# Reading a minibinder interface on a DUF2716 domain

The target is a DUF2716 domain-containing protein from Exiguobacterium.

Target sequence: MKPWSWIPMTQAEDKKIWHVIDQQFQFAPSTTVFPSYHAPSPFITYEVDYEKREEIEQMLKRILTDLTVEGKRVMALDWNHQGYWIDPRRPFLRNEEGDWMIPAVPDGDYSFFIASDFRWGYLGHPWEGSITLFGEDMISAFQGTEIFMNEIRRG

Starting binder, the first current lead: MNEERLKILLRRLKRLAPDFFRVIENSDDKSEEEKEEAKKEIAEVVESVRKTFLENFDKMSEEEKVKSLIKATQQLSFALNEVIRRFRQ

Folding the sequences together gives this model.
């Protein structure tokens, strides 16, 4: 078993997961109409403060660890790119640019971190430059941090 | 400040096509001819985006650069997604 967090999803897993995302979130990628998905309630959408990228990374890894029972994994998704199952208790391997395999701050594609049972999630919107948190556990964990970002919407 | 976002967007733009080449190459249910055609389409999209959005990039203000990179990554992402959807059918 590899010692790092990022385990590539198979094509079958990727297809099944994105089918659920399309249906459950009504995912409709758009450059002009925001938001591109309907996150389950409760949710809060924040404008990303890109100057806090490293702080956001550290916070997200800690929250994913706190919300994920040992032995379970989180879905880390990048639209139309390789998706991963992650064990948040393991070191997050960085690619050759020094970045996470799936970015914590949206960098030009939709990047999502979602519980394997879809109970909570962290959805990055690259064109709006926003992060949508859904699920009471994720929202409460994020609001307990020192990271401040402007709220855009909630539901 | 948009400077950090600009760095992140530029790095992503460089990775989009190589990442999709990898997706295509790892598709065990496709012929080499199908893979080569898809890669050719990817290369054509990249060149079109480069010509459309990145000319005069160095002369732009930081705000203009961020807007240009957002549009470039949008265009590239949508066009490449269409190539991948057709390839996987």
């Amino acid at each position: 078993m590899k010692p790092w967090s990022w385990i590539p999803m198979t094509q079958a897993e990727d297809k099944k997961i994105w089918h659920v995302i399309d249906q459950q979130f009504q995912f409709a990628p758009s450059t002009t109409v925001f938001p591109s998905y309907h996150a389950p309630s409760p949710f809060i959408t924040y404008e990303v403060d890109y100057e806090k990228r490293e702080e956001i990374e550290q916070m997200l890894k800690r929250i994913l660890t706190d919300l994920t029972v040992e032995g379970k994994r989180v879905m880390a998704l990048d639209w139309n790119h390789q998706g991963y199952w992650i064990d948040p208790r393991r070191p997050f391997l960085r690619n050759e640019e020094g970045d996470w395999m799936i970015p914590a701050v949206p960098d030009g594609d939709y990047s999502f971190f979602i519980a394997s049972d879809f109970r909570w999630g962290y959805l990055g919107h690259p064109w709006e430059g926003s992060i949508t948190l859904f699920g009471e556990d994720m929202i409460s964990a994020f609001q307990g941090t020192e990271i401040f970002m402007n709220e855009i919407r909630r539901g | 400040m948009n400077e950090e976002r600009l760095k992140i967007l530029l790095r992503r733009l460089k990775r989009l096509a190589p990442d999709f080449f990898r997706v295509i190459e790892n598709s065990d249910d496709k012929s080499e001819e199908e893979k080569e055609e898809a890669k050719k389409e990817i290369a054509e999209v990249v060149e079109s985006v480069r010509k459309t959005f990145l000319e005069n990039f160095d002369k732009m203000s930081e705000e203009e650069k961020v807007k240009s990179l957002i549009k470039a990554t949008q265009q590239l992402s949508f066009a490449l997604n269409e190539v991948i959807r057709r390839f996987r059918q």

Structures and outcomes alike are computed, not measured: a change in binding here means that a structure prediction model rates the modelled interface differently, and whether any design really binds is unknown.

## Between the helices: W79, N80 and H81

What happens when the binder swaps D19N on helix 1 and N81H on helix 3? In the current lead, D19 packs against the target's H81, while N81 packs on the target's W79 and N80 and hydrogen-bonds to N80.

The mutant is computed to be strongly unfavorable, so the starting design remains the lead. The model finds no dependable placement for it, leaving no new contacts to read. One plausible factor is the loss of D19's negative charge beside H81, but the two swaps cannot be separated.

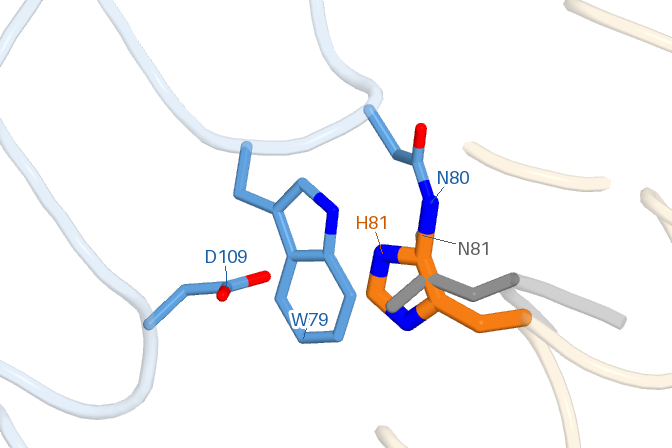
Close-up of N81H, with the old side chain gray, the new one orange and the target's W79, N80 and D109 blue. In every panel, a dashed line is a polar contact in that particular model; the text goes by what most predictions agree on, which may be fewer bonds.

Would a greasy side chain at 81 behave differently? This mutant pairs D19N with N81L, replacing the same contacts to H81, W79 and N80.

The modelled interface deteriorates badly, and the lead is unchanged. Again there is no reliable pose. Leucine cannot make N81's hydrogen bond to N80, which may contribute, although D19N is present here too.

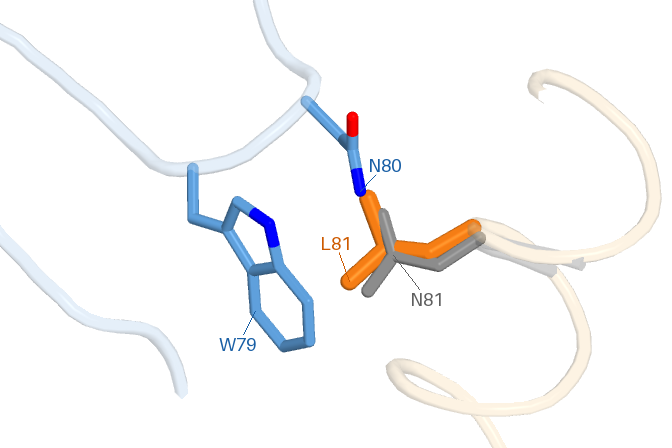
Close-up of N81L, laid onto the earlier design's pose, with the target's W79 and N80.

## Helix 1 by Y50, helix 3 by W127

How much rests on R5? It lies on helix 1, packing on the target's Y50 and reaching the backbone of P126 with a side-chain hydrogen bond. The mutant swaps R5V, together with S27N in a loop, where S27 only grazes the target's Q11.

Binding is predicted to diminish greatly, and the starting design stays in place. No trustworthy pose emerges. Valine is shorter and cannot hydrogen-bond through its side chain, a likely part of the loss.

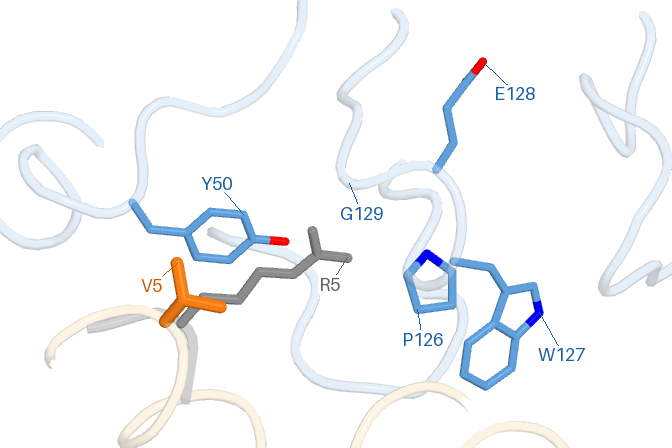
Close-up of R5V, laid onto the earlier design's pose, with the target's Y50, P126, W127, E128 and G129.

What do L9I and P18K do, both on helix 1? L9 makes only slight contact with the target's D107 and G108, and P18 has no steady contact.

This mutant is predicted to boost binding and becomes the current lead. The binder shifts: I9 now packs on D107, and K18 comes just within reach of E97. Elsewhere E4 packs on E51, R15 forms a salt bridge with D99, and Q74 hydrogen-bonds to P126's backbone. In exchange, R12 loses its salt bridge with D109 and F20 its packing on N80 and H81. K18's positive charge may suit this acidic area, but the gain belongs to the pair.

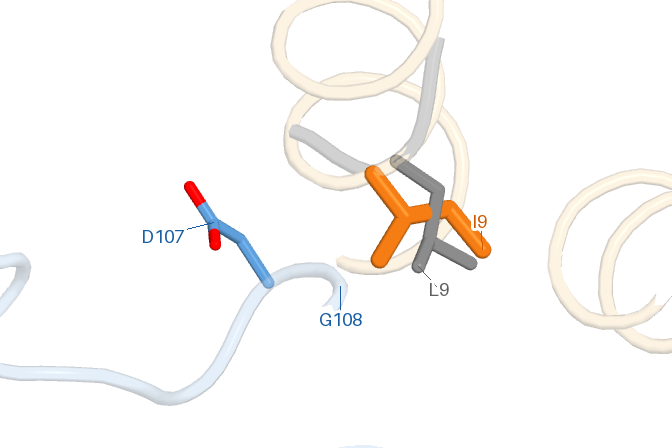
Close-up of L9I, with the target's D107 and G108.

Can smaller hydrophobic residues replace R5 and F78? The mutant carries R5L and F78V. In the new lead, R5 packs on Y50 and hydrogen-bonds to the backbones of P126 and W127; F78, on helix 3, packs on the target's T31 and W127.

The swaps are computed to be very unfavorable, and the L9I, P18K design remains the lead. The model offers no settled pose. Leucine lacks arginine's charge and hydrogen bonds, and valine lacks phenylalanine's ring, so either loss could matter.

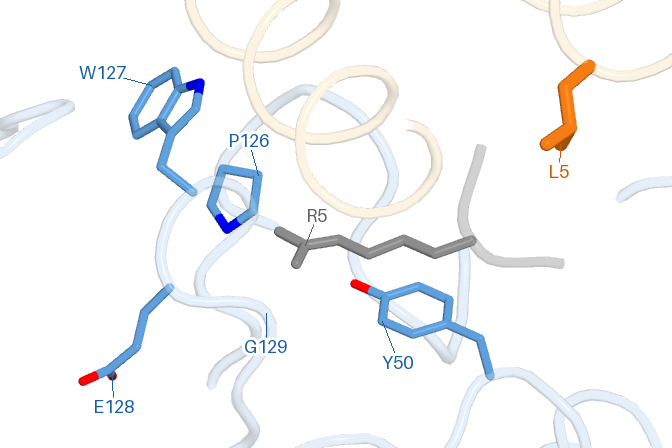
Close-up of R5L, laid onto the earlier design's pose, with the target's Y50, P126, W127, E128 and G129.

What about a gentler change at 78? This mutant has F78L and also I9L, which restores the original leucine. The lead's I9 packs on D107, and F78 on T31 and W127.

The modelled interface deteriorates, though less drastically, and the lead stands. L9 still packs on D107, while L78 keeps W127 but loses T31. Leucine's smaller, non-aromatic side chain may cover this patch less well; I9L could also contribute.

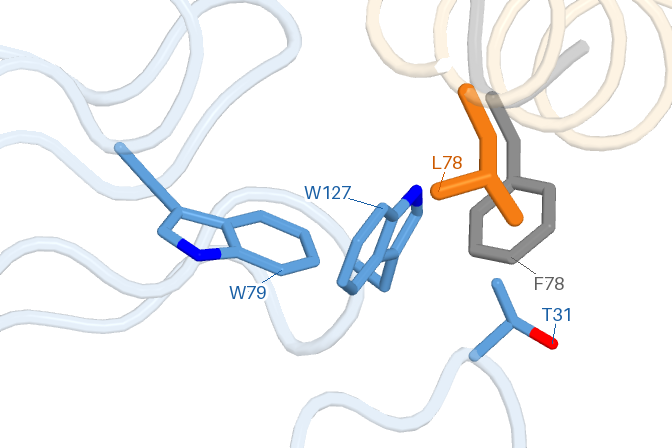
Close-up of F78L, with the target's T31, W79 and W127.

Does charge matter at R5 and R11? The mutant swaps R5D and R11K. R5 has the contacts described above, while R11 hydrogen-bonds to E97's backbone and pairs with D99, despite lying near the like-charged R53 of the target.

Binding is predicted to fall sharply, so nothing is carried forward. No pose is dependable. Aspartate reverses the charge at 5 and is shorter, a plausible cause; the effect of R11K stays hidden.

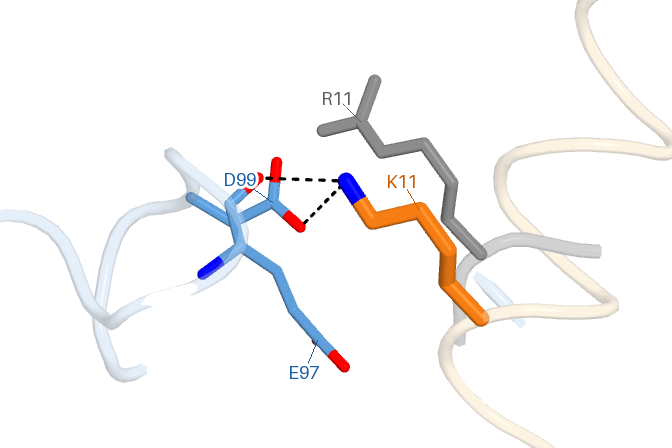
Close-up of R11K, with the target's E97 and D99.

Can I8 become charged? The mutant carries I8E and R85V. I8, on helix 1, packs on the target's Y50, R53 and V105; R85, on helix 3, hydrogen-bonds to N80.

The result is computed to be strongly unfavorable, and the lead is kept. E8 still packs on Y50 and gains a salt bridge with R53, but it sits near the like-charged D107. V85 packs on W79 and N80 without R85's hydrogen bond, and R15 loses its salt bridge with D99. D19 gains a hydrogen bond to H81, F78 packs on P29, and Q74 trades P126's backbone for W127's. Repulsion from D107 may outweigh the new salt bridge.

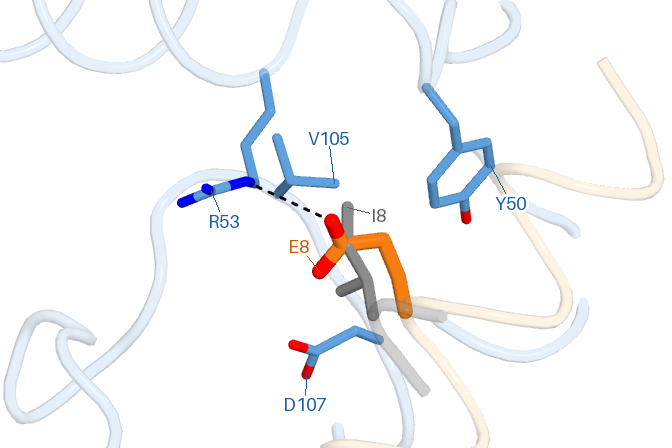
Close-up of I8E, with the target's Y50, R53, V105 and D107.

If charge is avoided, is size important at I8? Here I8A is joined by I84V on helix 3, where I84 only brushes H81.

The modelled interface becomes far worse, leaving the lead untouched. A8 keeps Y50 but loses R53 and V105, and V84 has no steady contact. R12 gains packing on G108 and a salt bridge with D109, and D19 hydrogen-bonds to H81, yet N81's packing on N80 and R85's hydrogen bond there disappear. Alanine's small size probably leaves the patch underfilled.

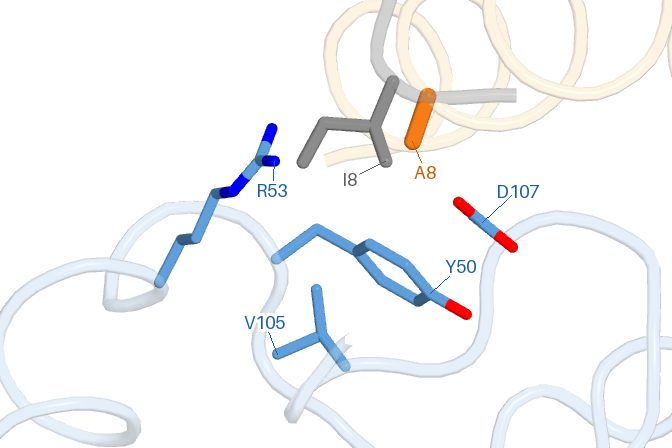
Close-up of I8A, with the target's Y50, R53, V105 and D107.

Would a longer acid work at 5? The mutant swaps R5E and D19M, replacing R5's contacts with Y50 and the P126 and W127 backbones, and D19's light touch on H81.

It is predicted to diminish binding greatly, so the lead holds. No stable pose is found. Both swaps alter charge: glutamate reverses it at 5, near E51, and methionine removes it at 19. Either may contribute.

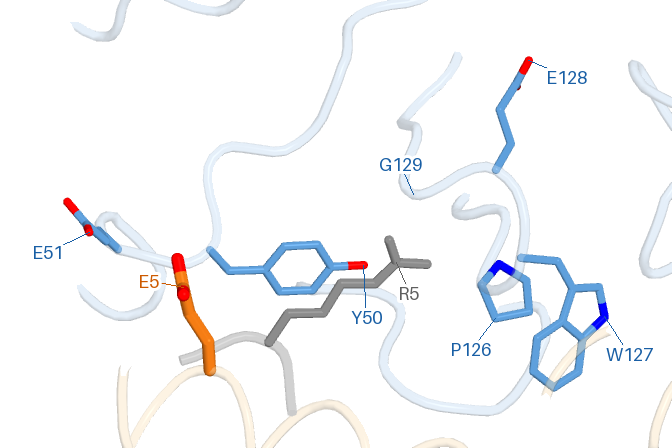
Close-up of R5E, with the target's Y50, E51, P126, W127, E128 and G129.

## The acidic stretch around D107 and D109

Must position 12 be arginine? R12, on helix 1, packs on D107 and makes salt bridges with D78 and D107. The mutant swaps R12H, plus I84M beside H81.

The modelled interface is essentially unchanged, and the lead is retained. H12 packs on D107 and G108 and hydrogen-bonds to D109; M84 has no steady contact, and I8 loses R53. The new polar contact may offset the lost salt bridges.

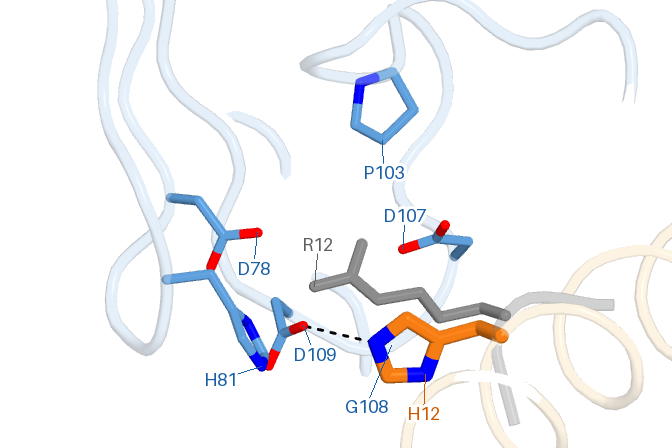
Close-up of R12H, with the target's D78, H81, P103, D107, G108 and D109.

What if helix 3 loses two polar side chains? The mutant has N81V and R85M. N81 packs on N80 and hydrogen-bonds to G108's backbone, while R85 hydrogen-bonds to N80.

Binding is predicted to drop heavily, and the lead remains. No convincing pose results. Neither replacement side chain can supply these hydrogen bonds, which fits the loss without dividing the blame.

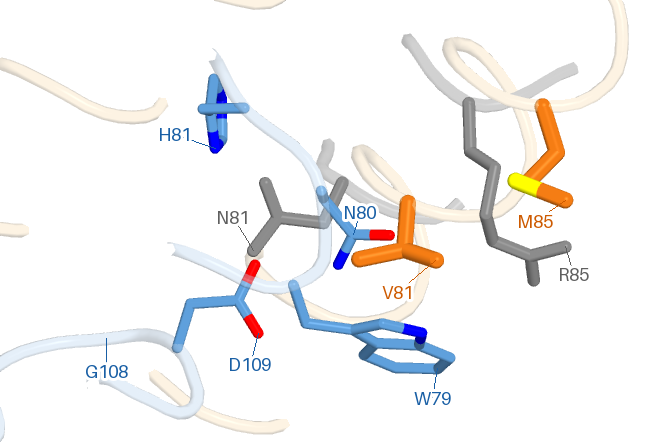
Close-up of N81V and R85M, laid onto the earlier design's pose, with the target's W79, N80, H81, G108 and D109.

Could an aromatic residue serve at 12? This mutant swaps R12Y and R11K, adjacent on helix 1. R12 has its acidic partners D78 and D107; R11 holds E97's backbone and D99 while lying near R53.

The pair is computed to be favorable and becomes the current lead. K11 keeps both interactions and also packs on E97. Y12 packs on D107, G108 and D109 and hydrogen-bonds to H81. M1 now packs on E47, while I8 loses R53. Tyrosine's ring may add useful packing, but the credit is shared.

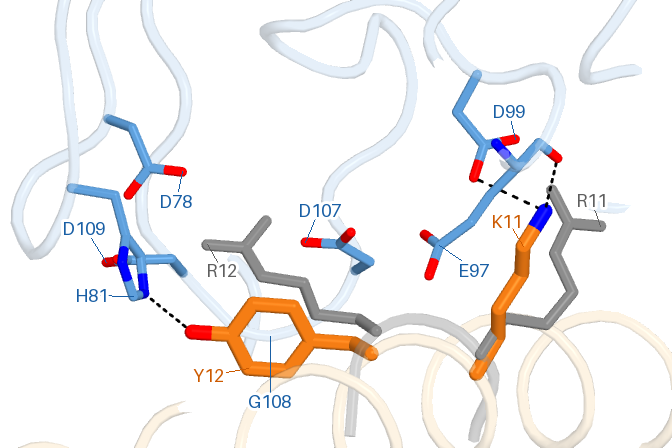
Close-up of R12Y and R11K, with the target's D78, H81, E97, D99, D107, G108 and D109.

What does one extra carbon do at 19? The mutant swaps D19E, alongside A79G on helix 3. D19 barely meets H81, and A79 has no steady contact.

Binding is predicted to improve, and this mutant takes over as the current lead. E19 hydrogen-bonds to H81, G79 still touches nothing, and Q75 hydrogen-bonds to T31. Lost are M1's packing on E47, Y12's hydrogen bond to H81 and R85's packing on W79. Glutamate keeps the charge and reaches farther, a likely help, though A79G is not isolated.

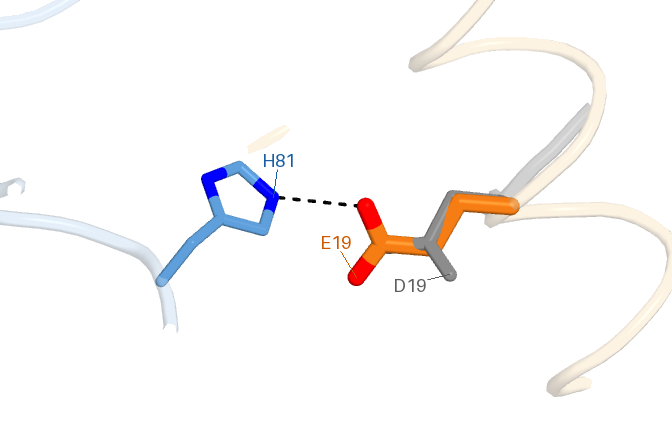
Close-up of D19E, with the target's H81.

## Away from the main contacts, and back

Do residues that never touch the target matter? The mutant swaps L6I on helix 1 and S61T in a loop; neither old residue has a steady target contact.

The modelled interface deteriorates severely, and the lead stays. The new residues touch nothing either. N81 gains a hydrogen bond to H81, but I9 loses D107, Q75 loses its hydrogen bond to T31, and F78 loses W127. Why such modest swaps would cause this is not clear from the contacts.

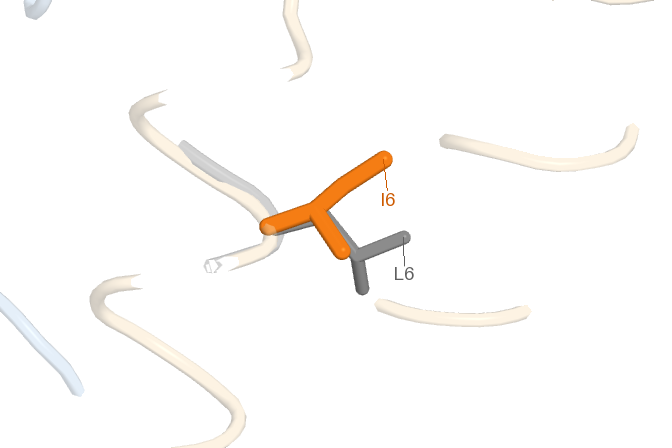
Close-up of L6I, with no target residue close enough to be drawn.

Can helix 3 trade its aromatic position? The mutant carries F78Q and N81Y, moving the ring from 78, which packs on T31 and W127, to 81, which packs on N80.

The exchange is computed to be highly unfavorable, so the lead does not change. Q78 has no steady contact, Y81 still packs on N80, and R85 loses its hydrogen bond there. Polar glutamine probably replaces F78's hydrophobic packing poorly.

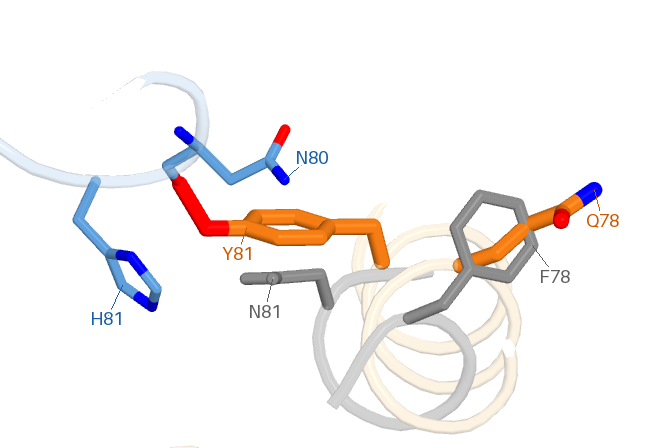
Close-up of N81Y and F78Q, with the old binder laid onto the new pose and the target's N80 and H81.

Does the binder's first residue count? M1S is paired with R88D at the far end of helix 3. M1 lightly touches D49, Y50 and E51; R88 has no steady contact.

Binding is predicted to diminish greatly, and the lead is kept. S1 hydrogen-bonds to E51 through both backbone and side chain, but the binder shifts. R5 hydrogen-bonds to Y50, I8 packs on R53, and K18 pairs with E96. Meanwhile Q74 loses P126 and W127, and Q75 loses T31. Those helix 3 losses may outweigh the gains, although which swap causes the shift is unresolved.

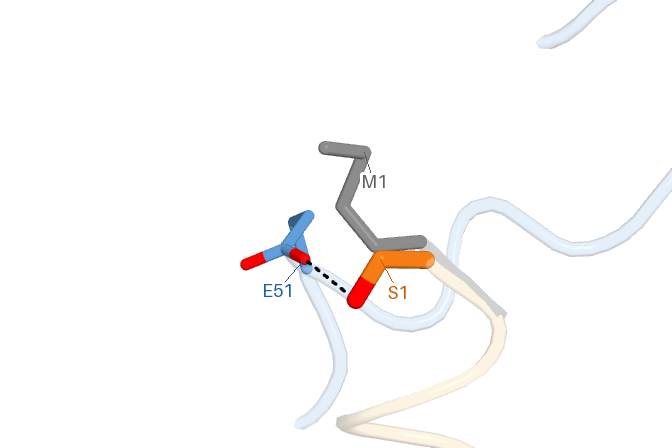
Close-up of M1S, with the target's E51.

Would a positive charge be better at 12 after all? The mutant swaps Y12K and E44K. Y12 packs on D107, G108 and D109 and hydrogen-bonds to D109; E44, on helix 2, touches nothing.

The prediction is practically level, so the lead is not replaced. K12 packs on D107 and forms a salt bridge with D109, while K44 makes no contact. N81 gains a hydrogen bond to D109, but R15 loses its salt bridge with D107 and R85 its hydrogen bond to N80. Lysine's charge may compensate for the missing ring.

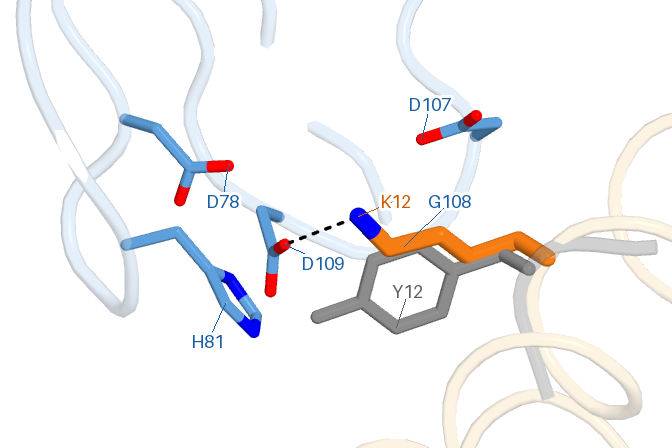
Close-up of Y12K, with the target's D78, H81, D107, G108 and D109.

The overall best is therefore the D19E, A79G mutant, which also carries L9I, P18K, R11K and R12Y. Its predicted interface is confident and far better than the start's.

Final binder: MNEERLKIILKYLKRLAKEFFRVIENSDDKSEEEKEEAKKEIAEVVESVRKTFLENFDKMSEEEKVKSLIKATQQLSFGLNEVIRRFRQ

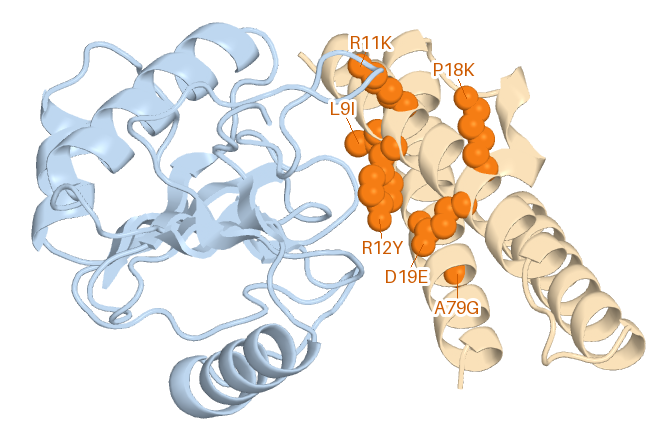
The whole final complex, with the target pale blue, the binder pale orange and the side chains that differ from the start as orange spheres.

## What this target wants from a binder

The predictions favor a long, positively charged arginine at 5, packing on Y50 and reaching the backbones of P126 and W127. Valine, leucine, aspartate and glutamate there all accompany large losses, though always with a second swap. Position 8 favors a bulky hydrophobic residue; alanine and glutamate both fare poorly in their pairs.

Toward the acidic stretch, position 11 can be lysine, which keeps the contacts with E97 and D99. Position 12 is more tolerant: tyrosine belongs to a winning pair, while histidine and lysine appear in mutants that match their leads. An acid at 19 suits H81, with glutamate in the best design and asparagine or methionine in losing ones.

On helix 3, keep phenylalanine at 78 for T31 and W127, asparagine at 81 and arginine at 85 for N80. Every replacement tried at these positions sits in a losing mutant, but none was tested alone. Avoid, too, assuming that residues without target contacts are free to change: the L6I, S61T pair is predicted to be costly for reasons the contacts do not show.